A small helical protein has to grip a surface of mixed character. Part of the target's site is greasy and aromatic, part carries acidic side chains, and part is a strand whose backbone can hydrogen-bond to a partner. Each kind of surface asks for different chemistry, and a side chain that suits one may be wasted on another. The target is 3-isopropylmalate dehydratase from Aquificaceae, possibly one domain of it, and the binder is an 86-residue minibinder. Structures and binding outcomes here are all computed, not measured, and any of them may be mistaken.

Target sequence: MKVKGDVVKEILEELKSLPFVEEVYITSPREGADVGLLIKGRGKASERIHDINTAVNSVATSSDNPEEWVFVSWEWEEVEGR
Starting binder, the first reference: SEKEKRFEEAFEKLVEFMKKKNFPESELVDFIKHVIIAWEILNKDLSEEEILEERIRFLKVYAWNIYNVYPDDPEIPELYEEIRKL

Modelled complex:
Amino acid sequence: MKVKGDVVKEILEELKSLPFVEEVYITSPREGADVGLLIKGRGKASERIHDINTAVNSVATSSDNPEEWVFVSWEWEEVEGR
Amino acid sequence: SEKEKRFEEAFEKLVEFMKKKNFPESELVDFIKHVIIAWEILNKDLSEEEILEERIRFLKVYAWNIYNVYPDDPEIPELYEEIRKL
Repeated sequence: MKVKGDVVKEILEELKSLPFVEEVYITSPREGADVGLLIKGRGKASERIHDINTAVNSVATSSDNPEEWVFVSWEWEEVEGR
Repeated sequence: SEKEKRFEEAFEKLVEFMKKKNFPESELVDFIKHVIIAWEILNKDLSEEEILEERIRFLKVYAWNIYNVYPDDPEIPELYEEIRKL
């Protein structure tokens, strides 16, 4: 069973691998999540939501054991990266 | 229970919102799996009420993640507020 800190580290790595993501910060969780993230990157949130969800869910809730799941709340902040 | 009925109604509304926004089918399937199905299969130590509370918690987190993407949509702010009150 992975510890939740290991899962969070993997989520950060997965998000940072996305070409449009510039920075990811850990923040206060929303609505009872285990971790909160502020994701800064290029583009509109509505254009990025599905790639963000894929990256997060590929790690956060990928296990067959829900005890290993990490509930993630995230926020998006558009930045001018070139 | 009344709380369970409100949860089910809010869950269905959020699924309908996701469909209106053309969410990929894989995300809809993951949402249903994570909120509904997995808790019934893998949760041998929780009571029915504890399972409902975990479902509600996950629904609230999902609703927040969607709301922060579409804060100006005419439907999602009211639905998010309904979900937060569960």

In the starting model, the binder's F23 and P24 lie in a loop near target I49 and H50. Helix 2 runs past target T61, P66 and W69, and helix 3 crosses target strand residues 72 to 76. Helix 4 faces target E31. Each step below is compared with the reference, the best design so far.

Problem: Three helix 3 replacements arrive together: E54D, F58Q and N65D. E54 has no lasting contact, F58 rests on target F71, and N65 lies against W74, its side chain hydrogen-bonding to the backbone of V72 and W74. Would you expect the set to destabilise the binder–target complex?
Solution: Yes, the complex is likely destabilised, and by a large margin, so the reference stays. The model finds no reliable binding arrangement, so there are no new contacts to read. Q58 gives up an aromatic ring and D65 swaps a neutral amide for a charge; either could contribute, but the step cannot separate them.

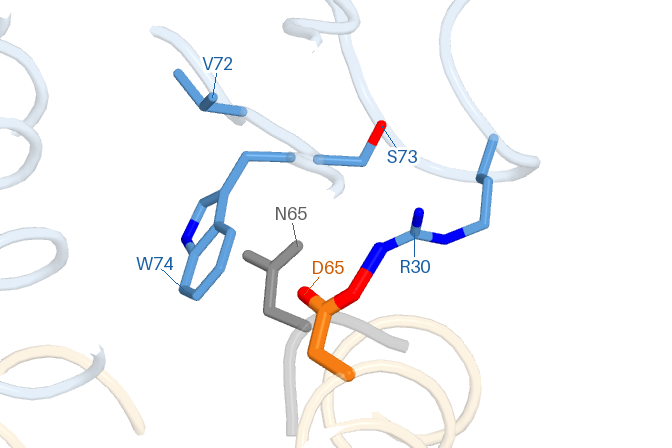
N65D, with the old side chain gray, the new one orange and target residues R30, V72, S73 and W74 blue. Only one of the repeated predictions is pictured each time, with dashes for its possible hydrogen bonds; the description keeps to bonds found in a majority of the models.

Problem: The next step combines K60N and N68I on helix 3 with Y80Q on helix 4. K60 lies against target E31, N68 hydrogen-bonds through its side chain to the backbone of W74 and W76, and Y80 both touches and hydrogen-bonds to E31. Pick the right word for the triple variant's binding: stronger or weaker?
Solution: Weaker, by prediction, and the reference is unchanged. I68 now rests on W74 and E75 without the backbone hydrogen bonds, while N60 and Q80 only graze E31. Thinner contact with E31 and lost polar pairing at the strand may both matter, though neither is isolated.

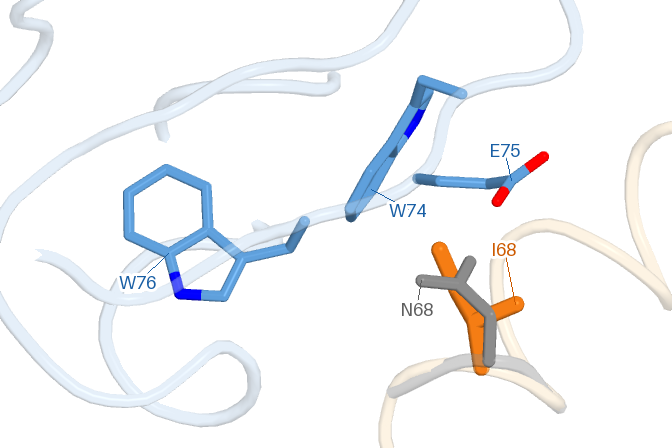
N68I beside target residues W74, E75 and W76.

Problem: Now F23W in the loop joins R57L and V69Y on helix 3. F23 covers target I49 and H50. R57 forms a salt bridge with D34 and a side-chain hydrogen bond to the backbone of G32. V69 nestles among A45, S46, I49 and W74. Would the binder bind better or worse after these replacements?
Solution: Worse, apparently, with a large predicted drop; the reference holds. No dependable pose emerges. L57 cannot pair with D34's charge, and both aromatic newcomers are bulkier than what they replace, but the blame cannot be divided.

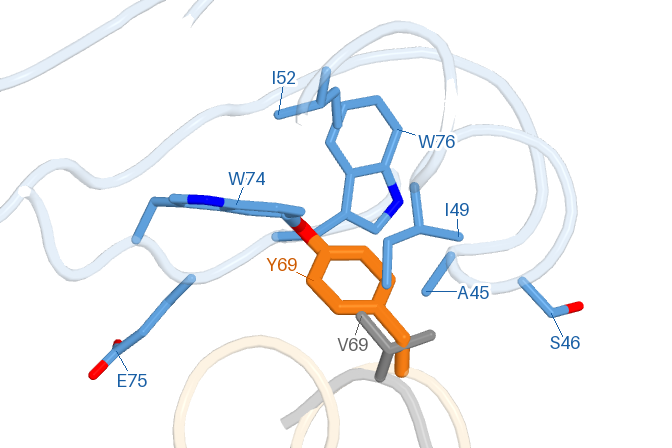
V69Y among target residues A45, S46, I49, I52, W74, E75 and W76.

Problem: W64D and N68Y on helix 3 come with Y70S in the following loop. W64 spreads over target R30, S73 and E75 and hydrogen-bonds to the backbone of W74; N68 bonds to the backbone of W74 and W76; Y70 touches S46. Would you expect this trio to destabilise the complex?
Solution: Yes, the complex is likely destabilised, again heavily, and the reference is kept. The model cannot place the binder with confidence. Trading W64's broad aromatic surface for a small acid is a plausible cause, but all three replacements are confounded.

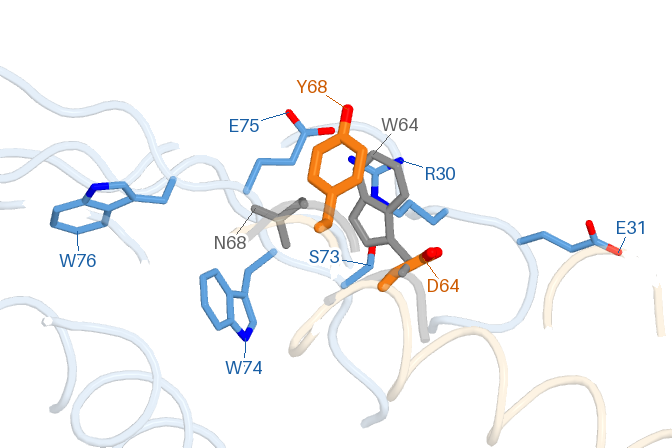
W64D and N68Y, with target residues R30, E31, S73, W74, E75 and W76.

Problem: E81K reverses a charge on helix 4, at a position with no lasting target contact. Pick the right word for the E81K variant's binding: stronger or weaker?
Solution: Neither; the two are predicted to be about equal, and the reference remains as it is. K81 makes no steady contact either, which probably explains why even a reversed charge counts for little.

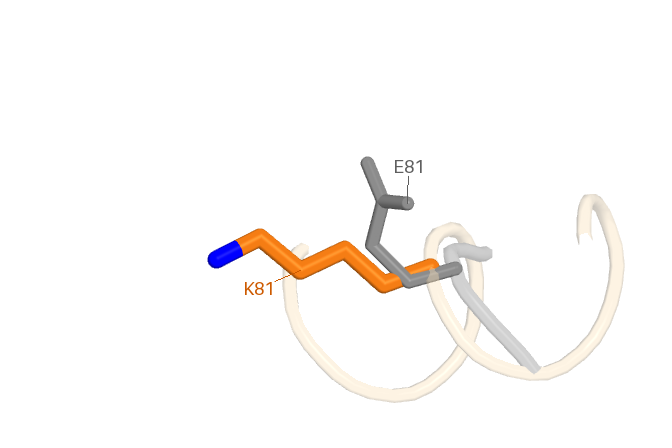
E81K, where no target residue is close enough to be drawn.

Problem: F23E replaces the loop phenylalanine that covers target I49 and H50, this time with nothing else altered. Would the binder bind better or worse after F23E?
Solution: Worse, apparently, and the predicted loss is large; F23 stays in the reference. E23 still touches I49 but no longer H50, and neighbouring E27 also loses its packing on H50. A charged side chain is likely a poor match for nonpolar I49.

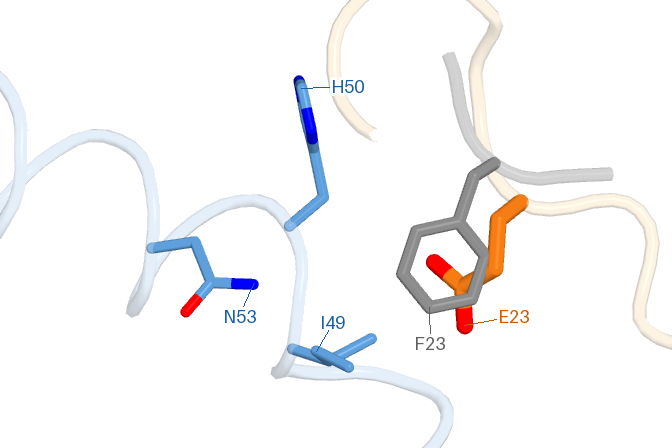
F23E near target residues I49, H50 and N53.

Problem: P24L alters the next loop residue, which sits against target H50. Would you expect P24L to destabilise the complex?
Solution: No, predicted stability likely stays the same, and P24 is retained. L24 keeps the contact with H50. Elsewhere D30 gains a hydrogen bond to N57 and H34 one to the backbone of T61, with no clear benefit. One nonpolar side chain seems able to stand in for the other here.

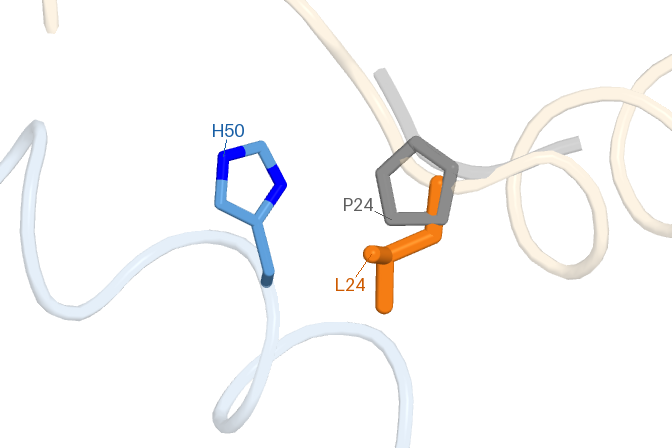
P24L beside target residue H50.

Problem: F23M is combined with R57V and V61E on helix 3. F23 covers target I49 and H50, R57 pairs with D34 and the backbone of G32, and V61 sits against E31, A33 and S73. Pick the right word for the combined variant's binding: stronger or weaker?
Solution: Weaker, by a wide predicted margin, so none of the three is adopted. No trustworthy pose is found. E61 would bring a negative charge towards E31, and V57 cannot replace arginine's charge; both are reasonable suspects, neither proven.

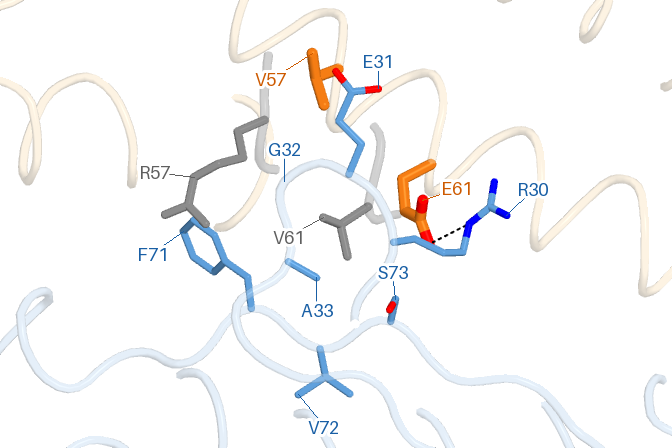
V61E and R57V, with target residues R30, E31, G32, A33, F71, V72 and S73.

Problem: E27L on helix 2, N68D on helix 3 and Y80L on helix 4 are made together. E27 touches target H50 and hydrogen-bonds to H50 and N53, N68 bonds to the backbone of W74 and W76, and Y80 contacts and bonds to E31. Would the binder bind better or worse?
Solution: Worse, apparently, and much worse by prediction; the reference stands. The binding arrangement is too uncertain to interpret. Two polar partners become leucines and N68 becomes an acid near E75, so several losses could add up.

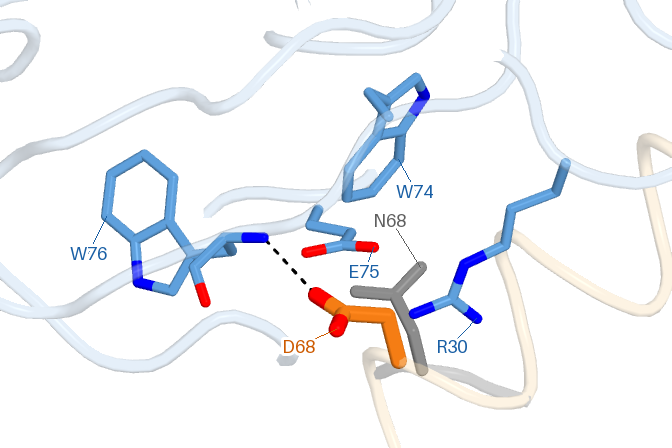
N68D near target residues R30, W74, E75 and W76.

Problem: F58W on helix 3, Y70F in the loop and R84A on helix 4 form the next set. F58 rests on target F71, Y70 on S46, and R84 forms a salt bridge with E31. Would you expect the set to destabilise the complex?
Solution: Yes, the complex is likely destabilised, though a pose survives; the reference is unaltered. W58 reaches both W69 and F71, and F70 keeps S46, but A84 hardly meets E31. The missing salt bridge may outweigh the added aromatic contact, though the set does not isolate it.

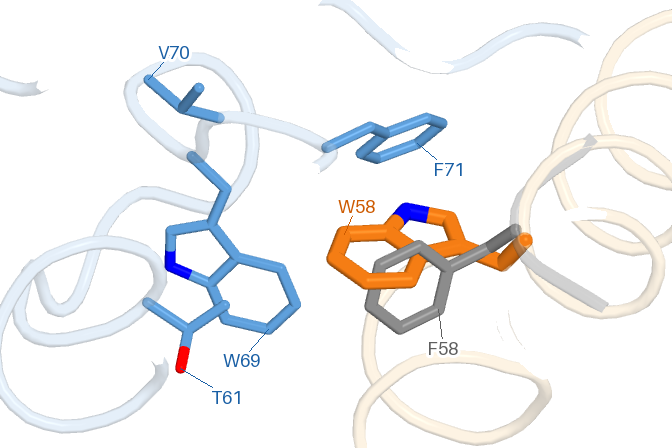
F58W with target residues T61, W69, V70 and F71.

Problem: F23Q puts a neutral polar side chain where F23 covers target I49 and H50. Pick the right word for the F23Q variant's binding: stronger or weaker?
Solution: Weaker, by prediction, and F23 is kept. Q23 hydrogen-bonds to the backbone of S46 and still touches I49, but H50 is no longer covered, and W64 loses its hydrogen bond to the backbone of W74. The new polar bond apparently does not repay the lost aromatic surface.

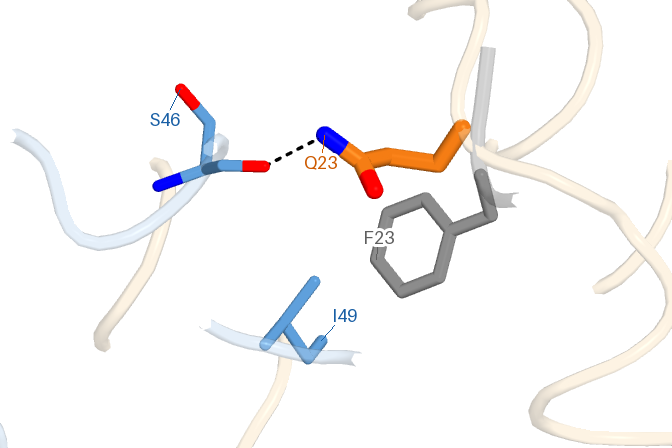
F23Q, the old binder laid onto the new pose, with target residues S46 and I49.

Problem: H34N on helix 2 is tried with E54F and F58Y on helix 3. H34 hydrogen-bonds to target T61 and rests on T61 and W69, E54 has no steady contact, and F58 lies on F71. Would the binder bind better or worse?
Solution: Better, by prediction, so all three replacements are carried into a new reference. N34 keeps W69 but loses T61, F54 just reaches F71, and Y58 stays on F71. N68 also drops its bond to the backbone of W76. These contacts do not clearly explain the gain; replacing an acid with an aromatic ring near F71 may help, but no replacement earns sole credit.

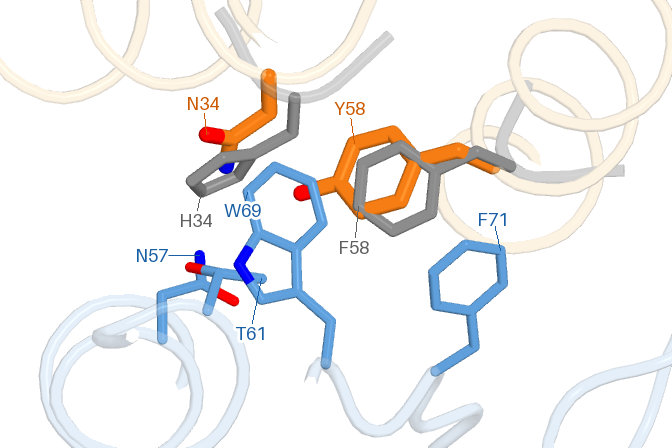
H34N and F58Y, with target residues N57, T61, W69 and F71.

Problem: N68R is tested alone. In the current reference, N68 hydrogen-bonds to the backbone of target W74. Would you expect N68R to destabilise the complex?
Solution: No, predicted stability likely stays the same, and N68 remains. R68 forms a salt bridge with E75 but gives up the backbone bond, and R84 trades its salt bridge with E31 for plain contact. Gains and losses may roughly cancel.

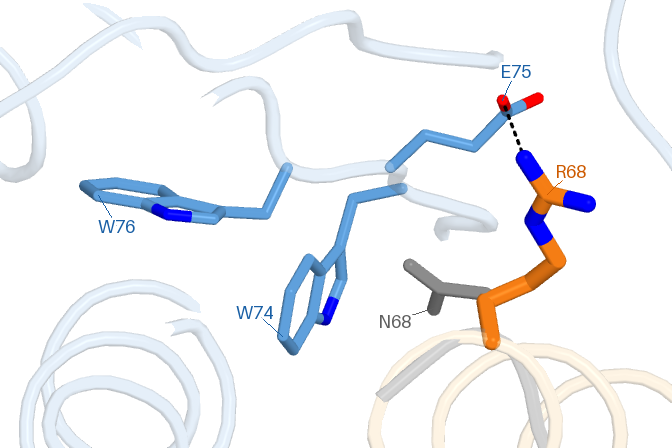
N68R with target residues W74, E75 and W76.

Problem: I37K places a charge on helix 2 where the isoleucine has no steady target contact. Pick the right word for the I37K variant's binding: stronger or weaker?
Solution: Neither; about equal by prediction, and I37 stays. K37 has no steady contact either. N68 regains a bond to the backbone of W76, with no evident advantage. Distance from the target probably makes this position forgiving.

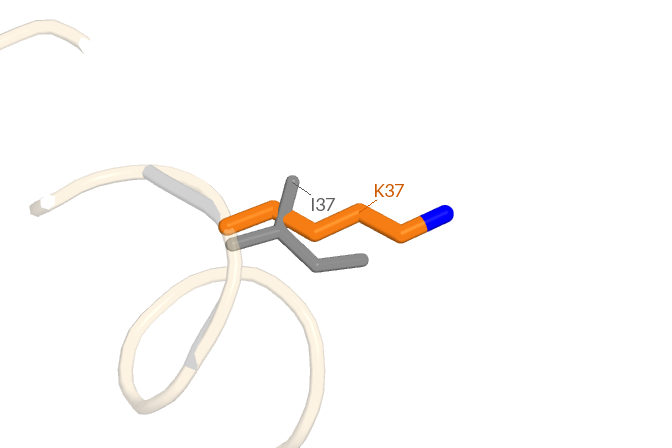
I37K, where no target residue is close enough to be drawn.

Problem: N68E revisits the residue that bonds to the backbone of target W74, now with an acidic side chain. Would the binder bind better or worse after N68E?
Solution: Worse, apparently, with a large predicted loss; the reference keeps N68. E68 lies against E75 and no longer bonds to W74's backbone. Two negative charges side by side likely repel, whereas R68 at this position could pair with E75.

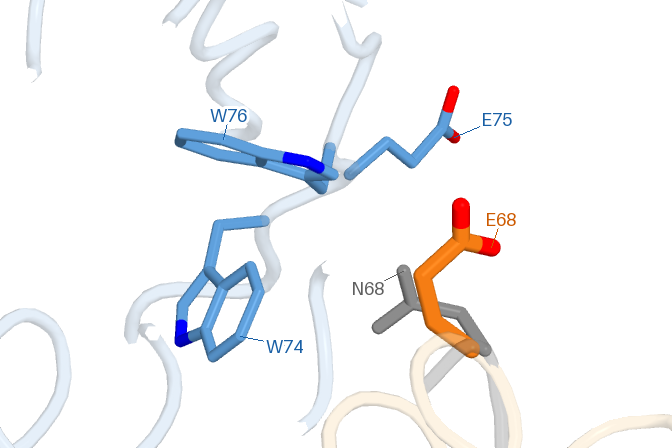
N68E with target residues W74, E75 and W76.

Problem: L46Y alters the loop after helix 2, where L46 has no steady target contact. Would you expect L46Y to destabilise the complex?
Solution: No, the complex is likely stabilised, and Y46 joins the reference. Y46 touches and hydrogen-bonds to E67, while I41 now meets P66 and Y58 adds W69. A larger side chain with a polar hydroxyl probably turns an idle position into a useful one.

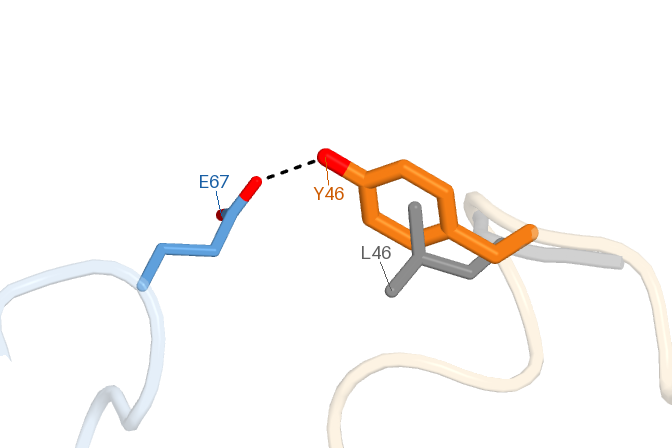
L46Y with target residue E67.

Problem: F23L keeps the loop position nonpolar but removes the ring that covers target I49 and H50. Pick the right word for the F23L variant's binding: stronger or weaker?
Solution: Weaker, and by a large predicted margin; F23 is retained. L23 only skims I49, and helix 2 loses contacts too: N34 with W69, and I41 and L42 with P66. Being nonpolar is apparently not enough here; the aromatic ring's surface seems to matter.

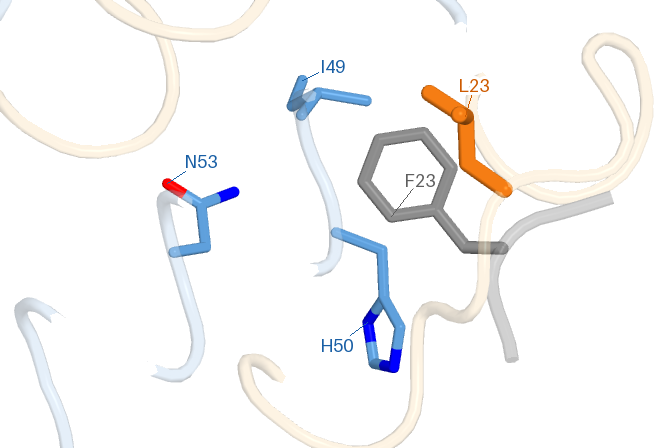
F23L near target residues I49, H50 and N53.

Problem: F23V, Y46R and N65E are combined. F23 covers target I49 and H50, Y46 touches and bonds to E67, and N65 rests on S73 and W74 while bonding to the backbone of V72 and W74. Would the binder bind better or worse?
Solution: Worse, apparently, and far worse by prediction, so the reference is untouched. R46 does form a salt bridge with E67, and E65 hydrogen-bonds to N53 and W74, but V23 has no lasting contact. The small V23 leaves a gap that the new polar contacts may not offset, though the three effects remain entangled.

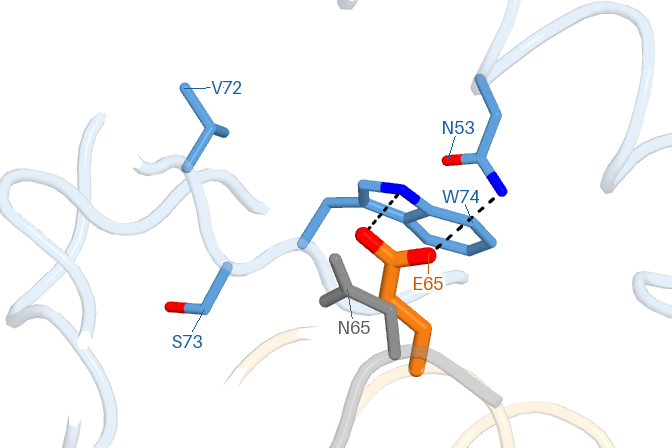
N65E with target residues N53, V72, S73 and W74.

Problem: V29E, I37K and D45I all fall on helix 2, and none of the original residues has a steady target contact. Would you expect the trio to destabilise the complex?
Solution: No, predicted stability likely stays the same, and the reference is not changed. All three new side chains also lack steady contact. K60 regains E31 and W64 regains its bond to the backbone of W74, without a clear net gain. Positions away from the target seem to tolerate changes in charge.

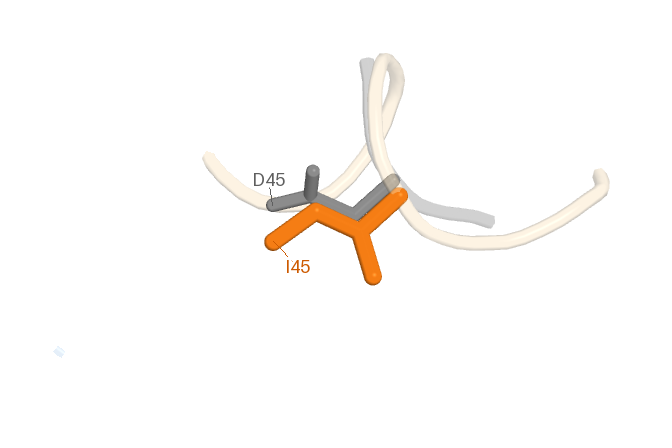
D45I, where no target residue is close enough to be drawn.

The last reference is therefore the best design overall: the start plus H34N, E54F, F58Y and L46Y. It is predicted to bind far better than the starting binder.

Final binder: SEKEKRFEEAFEKLVEFMKKKNFPESELVDFIKNVIIAWEILNKDYSEEEILEFRIRYLKVYAWNIYNVYPDDPEIPELYEEIRKL

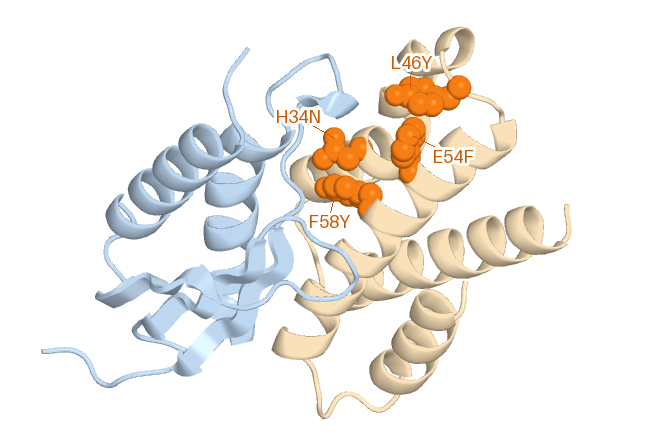
The whole final complex, target pale blue and binder pale orange, with the side chains that differ from the start as orange spheres.

What, then, does this target want from a binder? At I49 and H50, the predictions favor phenylalanine at binder position 23: glutamate, glutamine and leucine each lose when tried alone. Next door, position 24 accepts proline or leucine. Along the strand, position 68 suits asparagine, which can bond to the backbone of W74, or arginine, which can pair with E75; glutamate there is best avoided. N65 also bonds to the strand's backbone, and its acidic replacements appear only in losing sets, so keeping the amide is prudent rather than proven.

Around W69, F71, P66 and E67, the predictions favor Y46, supported on its own, and the trio N34, F54 and Y58, supported only as a group. Near the acidic residues, R57 faces D34 while R84 and Y80 face E31. Keeping positive or hydrogen-bonding side chains there fits the results, as does keeping W64, V61 and V69 against their neighbours, but all of these were tested only in combinations. Positions 37 and 81, with no steady contact, tolerate a new charge and offer little predicted gain from it.